The starting design was a 66-residue minibinder modelled against G patch domain-containing protein 11-like from Rhagoletis pomonella.

Target sequence: ADERFAIGALKRCQLTCETIDVENGIKEPELSWFWPERESNLSEEANEAPEDIAIADDISDEEEFTPIEKLEMLTSYLRTSYKFCFWCGVHYKDQEDMSTNCPGEARDDH

Starting binder sequence: NKRKRRKRLLLALAPVLFRAKVRQVLMAAKKSGGSSKKVSKKAAAKIRRLTKEYRAKVEAIMKADQ

Structure prediction before any mutation:
Amino acid sequence: ADERFAIGALKRCQLTCETIDVENGIKEPELSWFWPERESNLSEEANEAPEDIAIADDISDEEEFTPIEKLEMLTSYLRTSYKFCFWCGVHYKDQEDMSTNCPGEARDDH
Amino acid sequence: NKRKRRKRLLLALAPVLFRAKVRQVLMAAKKSGGSSKKVSKKAAAKIRRLTKEYRAKVEAIMKADQ
């Protein structure tokens, strides 16, 4: 029921995560999917496409975590690393500030 | 099957959060002393505690019966 919402929220959260990570000197994502998928990867194939053997049985359903699960992991990472709540949109000053002023970890707490 | 998915999520997340906590300790230690080569005894002690907590957490997740 909420999977479509989670897909959209995950994309926004990945963008937020990349922005904050880079601001803090992080050069690569903690897990590969923590940052948005790069568009430049798509253009690499245009360069080497003479071998168009149509074995394009590209099974993209091999992801182990659902969007809802990924969103939970990513929002947890932001809270721990930066005291940032994706749902509030707030960078808290420290753990005590976040414990006092943030309604909770989950979207439903907001 | 739901328990299995939860366990897998927690096992993947635990090291991520552990590394984030260690990074915070190291960043705070860099602020003092002005030298990145020396890790203070206080920072080292905090990291040892975090490591012990991390190992205990992973062990608990692996033993979870839910």
């Amino acid at each position: 029921a909420d999977e479509r919402f989670a897909i959209g929220a995950l994309k926004r959260c990945q963008l937020t995560c990349e922005t904050i990570d880079v601001e803090n000197g992080i050069k690569e994502p903690e897990l590969s999917w923590f940052w948005p998928e790069r568009e430049s990867n798509l253009s690499e194939e245009a360069n080497e496409a003479p071998e168009d053997i149509a074995i394009a049985d590209d099974i993209s359903d091999e992801e182990e975590f659902t969007p809802i699960e990924k969103l939970e992991m990513l929002t947890s990472y932001l809270r721990t690393s930066y005291k940032f709540c994706f749902w509030c949109g707030v960078h808290y000053k420290d753990q005590e500030d976040m414990s006092t002023n943030c309604p909770g970890e989950a979207r439903d707490d907001h | 099957n739901k328990r299995k998915r939860r366990k897998r999520l927690l096992l993947a997340l635990a090291p991520v959060l552990f590394r984030a906590k260690v990074r915070q300790v190291l960043m705070a230690a860099k602020k003092s002393g002005g030298s990145s080569k020396k890790v203070s005894k206080k920072a080292a002690a905090k990291i040892r505690r975090l490591t012990k907590e991390y190992r205990a957490k992973v062990e608990a997740i692996m033993k979870a019966d839910q």

The binder lay against the target by its first helix. At one end, its Arg5 and Arg6 formed salt bridges with target Glu69 and Glu72. In the middle, its Leu9, Leu13 and Val16 covered a largely hydrophobic surface including target Phe65, Met73 and Tyr77. Further along, binder Arg19 and Arg23 paired with target Glu30, while Leu17, Ala20, Lys21 and Gln24 lay against the target's Ser76 to Ser81 stretch.

Every structure and binding outcome here was computed from a modelled interface, not measured. Each variant was compared with the baseline, the best design up to that point.

## L9F

Binder Leu9 rested against target Phe65, Glu69 and Met73. For L9F, predicted binding held steady, and the change was not kept. The ring preserved those contacts and also reached target Glu72, so the site apparently had room for a larger hydrophobic group without rewarding it.

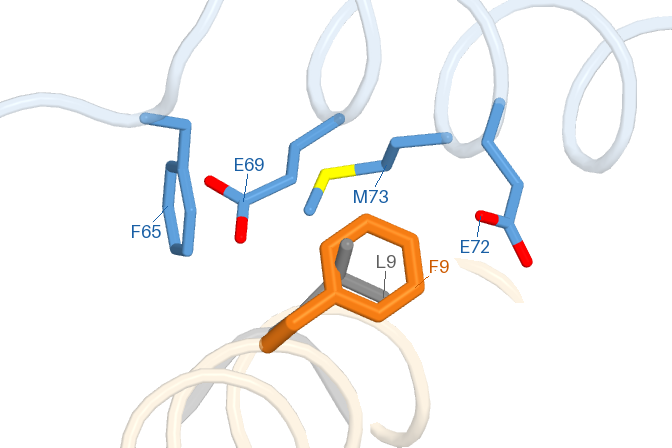
L9F beside target Phe65, Glu69, Glu72 and Met73, with the old side chain gray, the new one orange and target residues blue. Here and below, any dashes link polar atoms that lie close in one sampled model; the description keeps to bonds found in a majority of the models.

## L17R

Binder Leu17 sat against target Ser76 and Thr80. The predicted outcome of L17R was a large loss of affinity. Arginine only grazed those residues, probably because a flexible, charged side chain covered this uncharged patch less well than compact leucine.

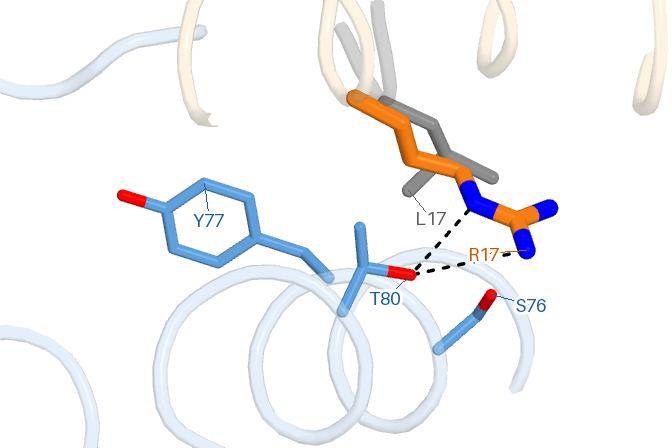
L17R with target Ser76, Tyr77 and Thr80.

## S40Q

Ser40, in the binder's second helix, had no lasting contact with the target. S40Q gave what was likely a better binder, and it became the baseline. Gln40 also stayed off the target, so contacts did not explain the gain. Glutamine favors helices more than serine does and may have steadied the fold.

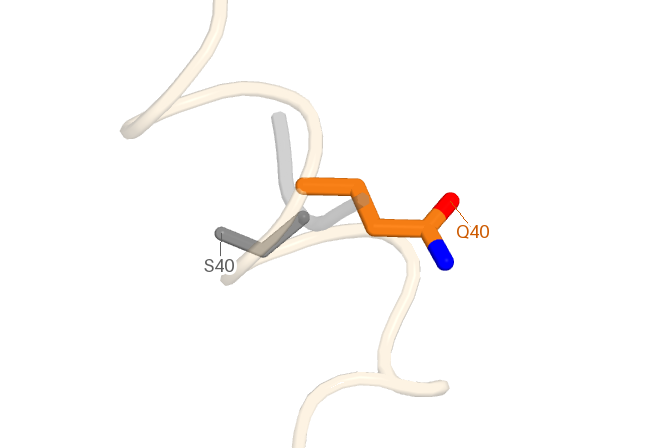
S40Q, with no target residue close enough to be drawn.

## L9F + K52R

Binder Leu9 touched target Phe65, Glu69 and Met73, while Lys52 in the second helix was off the interface. This variant was predicted to grip about as firmly as the baseline and was set aside. Phe9 again added target Glu72, and Arg52 preserved a positive charge without engaging the target.

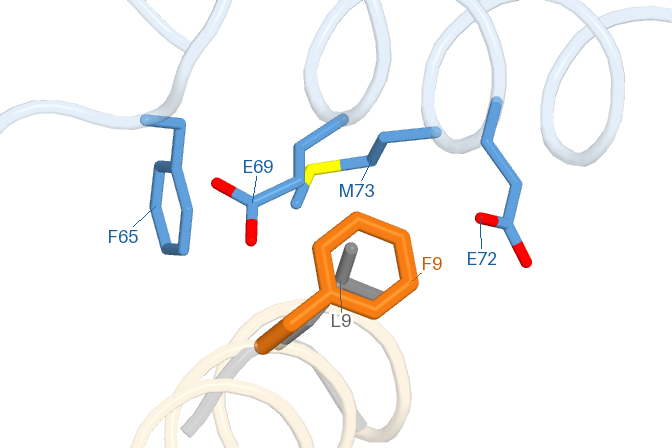
L9F with target Phe65, Glu69, Glu72 and Met73.

## K2H + K21G

Binder Lys2 made no regular target contact, and Lys21 leaned on target Thr80. With K2H + K21G, the modelled hold loosened. His2 remained free, Gly21 scarcely reached Thr80, and binder Leu13 lost target Ser76. Glycine removes a side chain and tends to destabilize helices, making it the likelier cause, though the changes were not separated.

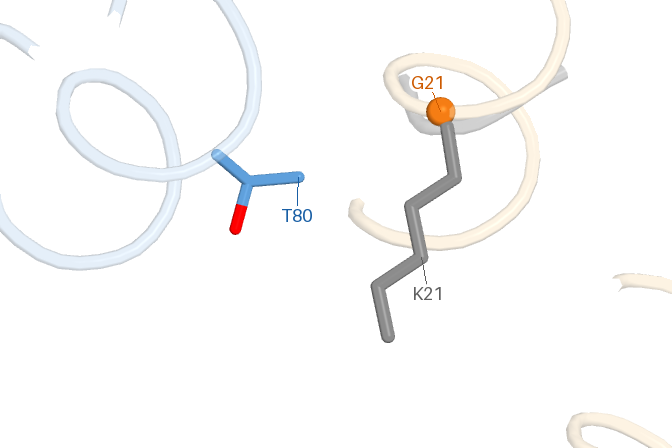
K21G with target Thr80.

## K21L + K42V

Binder Lys21 contacted target Thr80, whereas Lys42 in the second helix had no stable partner on the target. For this pair, predicted binding was far lower. The model could not place the binder reliably, leaving no new contacts to read. Both changes removed positive charge, which may matter against an acidic target.

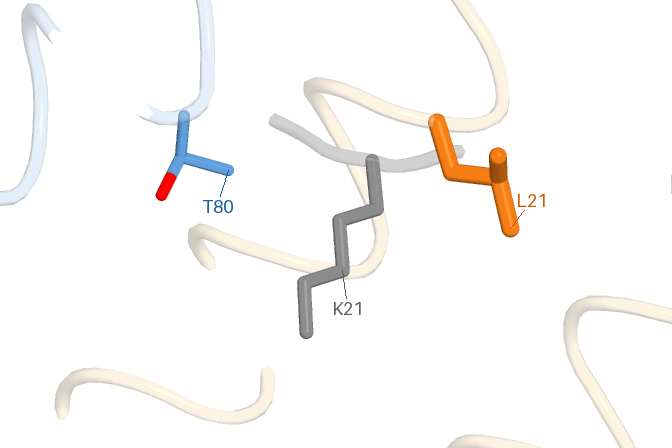
K21L, laid onto the earlier design's pose, with target Thr80.

## L9F + K21L

Binder Leu9 lay on target Phe65, Glu69 and Met73, and Lys21 on Thr80. The prediction was a large loss of affinity, with no dependable bound arrangement. Since L9F had been tolerated twice, suspicion fell on K21L: a greasy side chain seemed a poor substitute for lysine there.

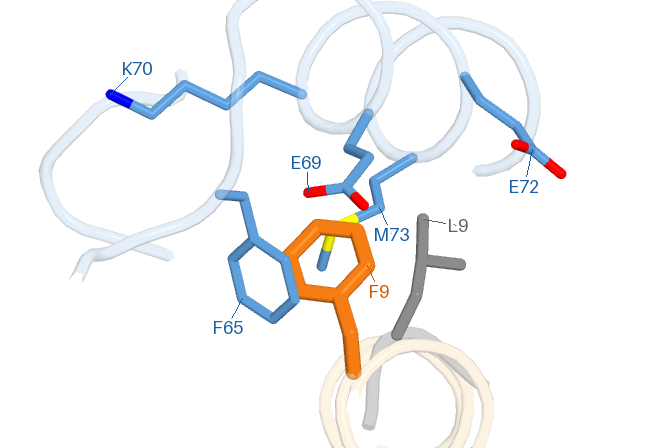
L9F, laid onto the earlier design's pose, with target Phe65, Glu69, Lys70, Glu72 and Met73.

## R5T + Q24R

Binder Arg5 hydrogen-bonded to the backbone of target Glu64 and formed a salt bridge with Glu69. In this baseline, binder Gln24 only brushed target Thr80, Ser81 and Lys83. The variant was likely a much poorer binder, and its position was uncertain. Threonine cannot form a salt bridge, and Arg24 would bring positive charge near target Lys83; either could have contributed.

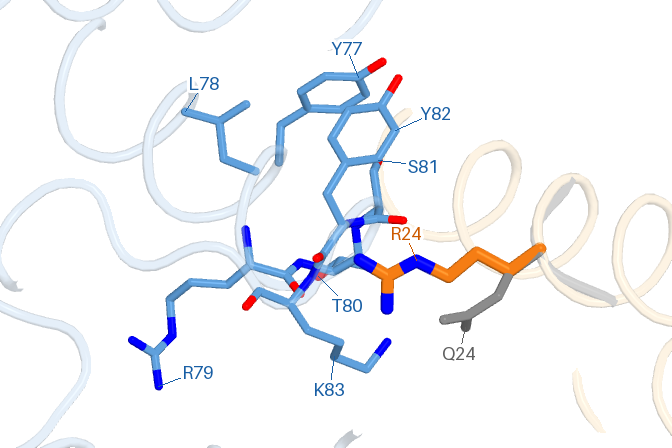
Q24R, laid onto the earlier design's pose, with target residues Tyr77 through Lys83.

## L9R

Binder Leu9 covered target Phe65, Glu69 and Met73. L9R yielded a binder predicted to grip far less firmly. Arg9 kept those contacts and formed a salt bridge with target Glu72, but binder Arg6 lost its own bridge to that residue. Binder Leu13 and Leu17 both lost target Ser76, though Leu17 gained Tyr77. The new charge seemed to displace an existing pairing while disturbing the hydrophobic packing.

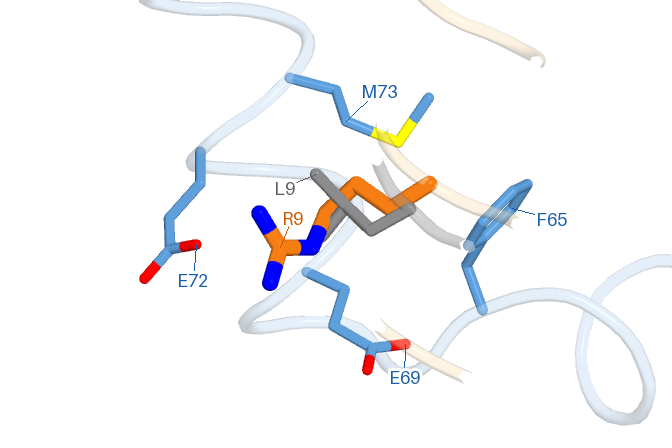
L9R with target Phe65, Glu69, Glu72 and Met73.

## R5V + R23S

Binder Arg5 engaged target Glu64 and Glu69. Binder Arg23 lay on target Ile26, paired with Glu30 and hydrogen-bonded to Tyr77. With both changes, the predicted hold loosened greatly, and no trustworthy placement emerged. Short, uncharged side chains presumably gave up anchors at both ends of the interface, though their separate costs were unknown.

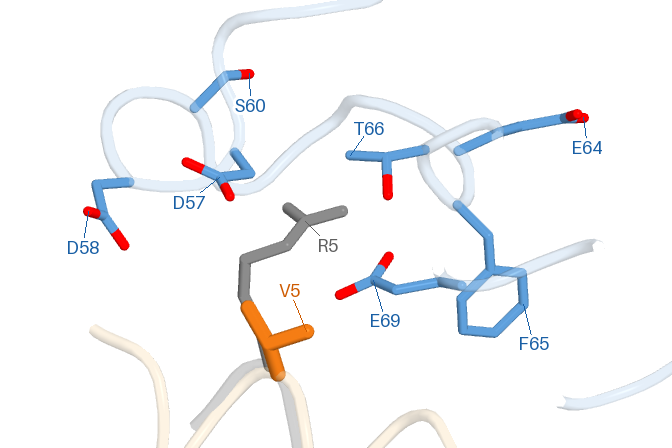
R5V, laid onto the earlier design's pose, with target residues including Glu64, Phe65, Thr66 and Glu69.

## V16Y

Binder Val16 nestled among target Glu30, Leu31, Phe34 and Tyr77. For V16Y, computed binding was much lower. The model found no convincing way to seat the binder, probably because a pocket that suited valine could not accommodate tyrosine's ring.

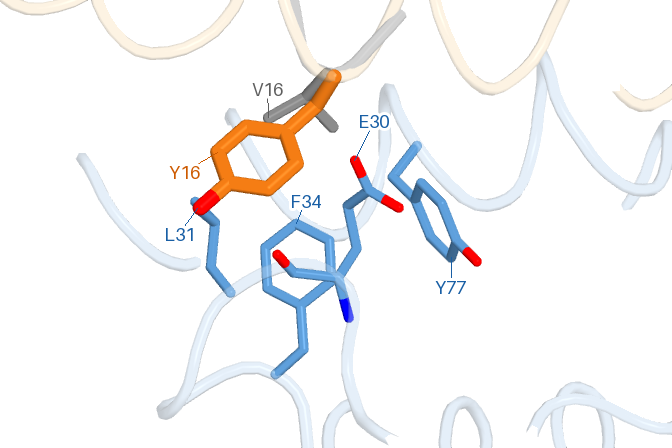
V16Y, laid onto the earlier design's pose, with target Glu30, Leu31, Phe34 and Tyr77.

## L9F + Q24N

Binder Leu9 touched target Phe65, Glu69 and Met73, while Gln24 skimmed Thr80, Ser81 and Lys83. The predicted outcome was a gain of affinity, and both changes joined S40Q in the baseline.

Phe9 added target Glu72, and binder Asn24 hydrogen-bonded to the backbone of target Thr80 and Ser81. Binder Arg23 lost its salt bridge with target Glu30 but gained packing against Tyr77 and a hydrogen bond to Ser81. L9F had been neutral before, suggesting that the shorter amide fitted the backbone better, but Q24N was never tested alone.

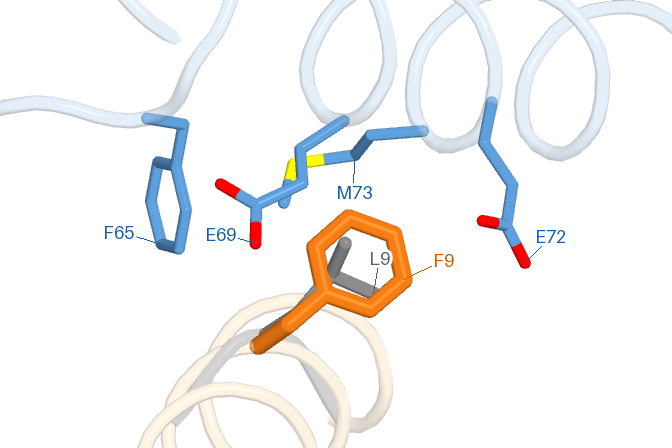
L9F with target Phe65, Glu69, Glu72 and Met73.

## L13E

Binder Leu13 pressed against target Met73 and Ser76. L13E was likely a far poorer binder than the baseline, and the complex could not be modelled with confidence. Burying a carboxylate against methionine, on an already acidic target, would be expected to be costly.

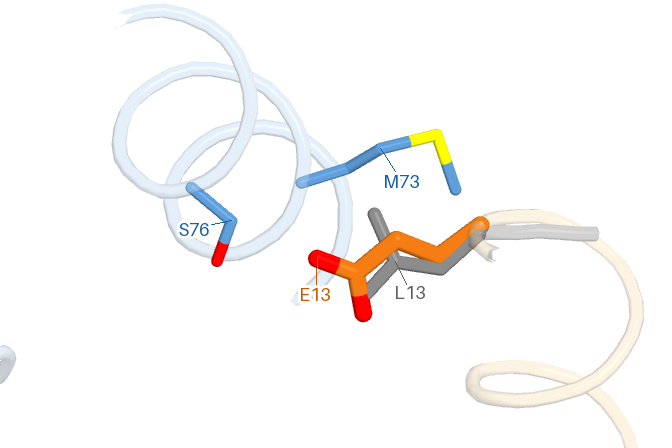
L13E, laid onto the earlier design's pose, with target Met73 and Ser76.

## A12K + K21L

Binder Ala12 sat on target Phe65, and Lys21 on Thr80. This variant was predicted to grip much less firmly, with no reliable placement. Lys12 may have crowded Phe65, but K21L had already appeared in other steep declines, so the effect of A12K remained unclear.

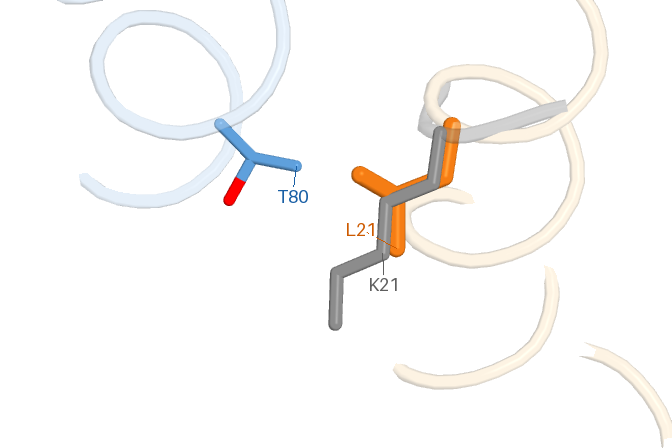
K21L, laid onto the earlier design's pose, with target Thr80.

## R23I

Binder Arg23 now lay against target Ile26 and Tyr77 and hydrogen-bonded to Tyr77, Ser81 and Tyr82. With R23I, the predicted hold loosened. Ile23 made no lasting contact, and binder Arg19 stopped packing against target Glu30, although binder Arg8 picked up target Glu63. Isoleucine apparently lacked the reach and polar tip this site favored.

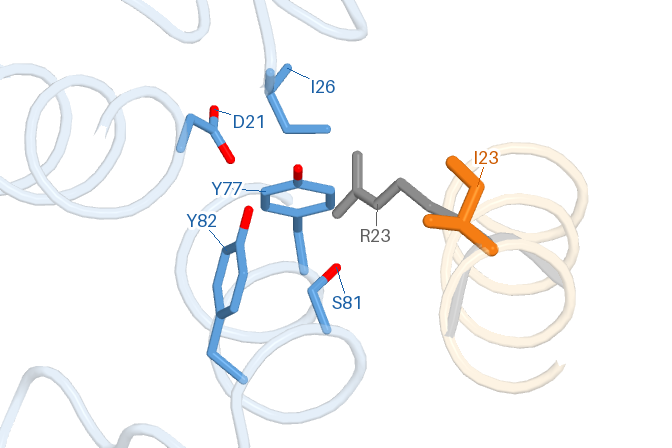
R23I with target Asp21, Ile26, Tyr77, Ser81 and Tyr82.

## R19Y + R23M

Binder Arg19 packed and formed a salt bridge with target Glu30, while Arg23 engaged Ile26, Tyr77, Ser81 and Tyr82. For this pair, predicted binding was far lower, and the binder's position was unresolved. Losing the Glu30 bridge along with arginine's hydrogen bonds plausibly cost more than altering position 23 alone.

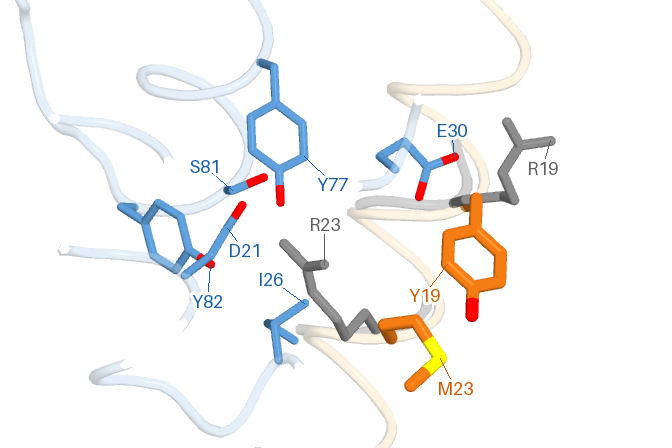
R19Y + R23M, laid onto the earlier design's pose, with target residues including Ile26, Glu30, Tyr77 and Ser81.

## K21A

Binder Lys21 rested on target Thr80. The prediction for K21A was a large loss of affinity. Ala21 hardly reached Thr80, and binder Arg23 no longer packed against target Tyr77, although binder Arg8 gained a salt bridge with target Glu64. Alanine suits helices, so the results with glycine, leucine and alanine together pointed to a need for lysine's length or charge.

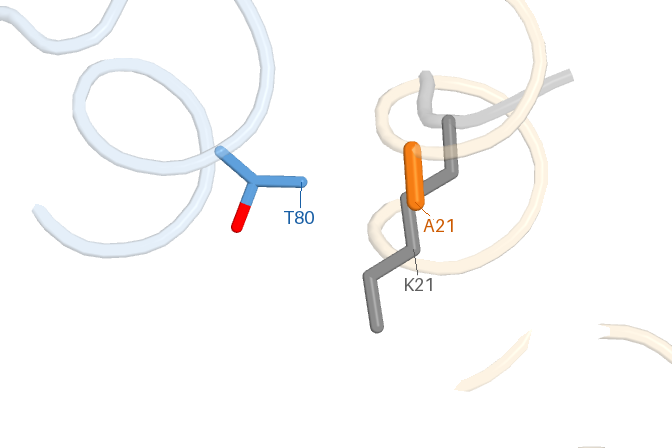
K21A with target Thr80.

## F18Y

Phe18 belonged to the binder's first helix but made no consistent target contact. F18Y was likely on par with the baseline and was not kept. Tyr18 also stayed clear, which probably made its hydroxyl harmless. Binder Arg19 and Arg23 lost packing against target Glu30 and Tyr77, respectively, at no evident cost.

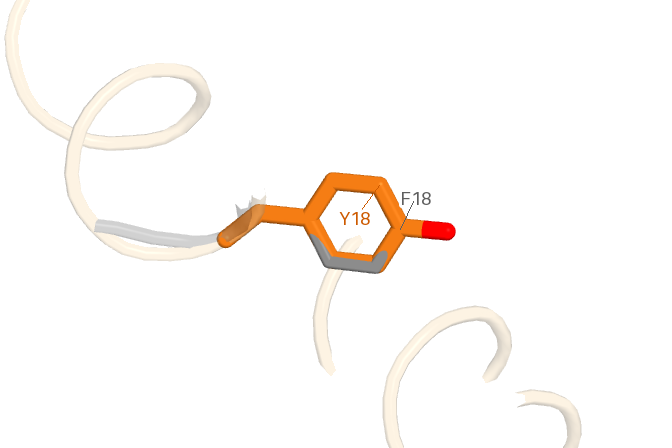
F18Y, with no target residue close enough to be drawn.

## The final design

The best design overall carried L9F + Q24N + S40Q. Its interface was modelled with confidence, and it was predicted to bind far better than the starting design.

Final binder sequence: NKRKRRKRFLLALAPVLFRAKVRNVLMAAKKSGGSSKKVQKKAAAKIRRLTKEYRAKVEAIMKADQ

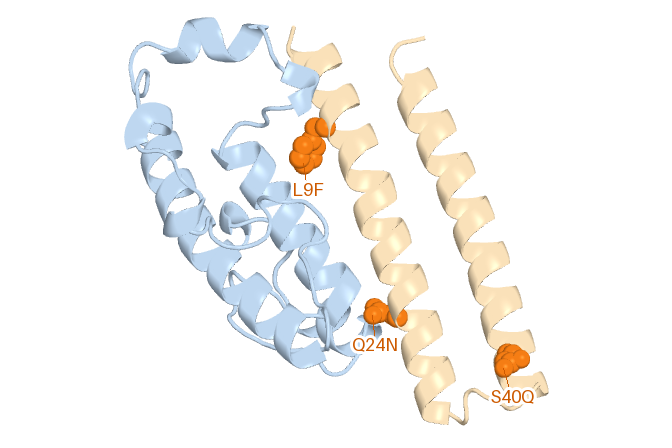
The whole final complex, with the target pale blue, the binder pale orange and the side chains that differ from the start as orange spheres.

## What this target wants

The predictions favored a helix with a hydrophobic middle and polar, mostly positive ends. The middle called for leucine or phenylalanine at binder position 9, over target Phe65 and Met73, and leucines at 13 and 17, along target Met73, Ser76 and Thr80. Small valine at 16 suited the pocket formed by target Leu31, Phe34 and Tyr77.

At the ends, the models favored binder Lys21 on target Thr80 and Arg23 hydrogen-bonding to target Tyr77, Ser81 and Tyr82. Binder Arg5, Arg6 and Arg19 paired with target Glu69, Glu72 and Glu30, though none was changed alone. Asparagine at binder position 24 appeared to suit the backbone of target Thr80 and Ser81, and glutamine at 40 helped without touching the target.

The predictions argued against charge at binder positions 9, 13 and 17, a bulky ring at 16, and trading Lys21 or the interface arginines for uncharged residues. Even on this acidic target, added positive charge was disfavored where it replaced hydrophobic packing.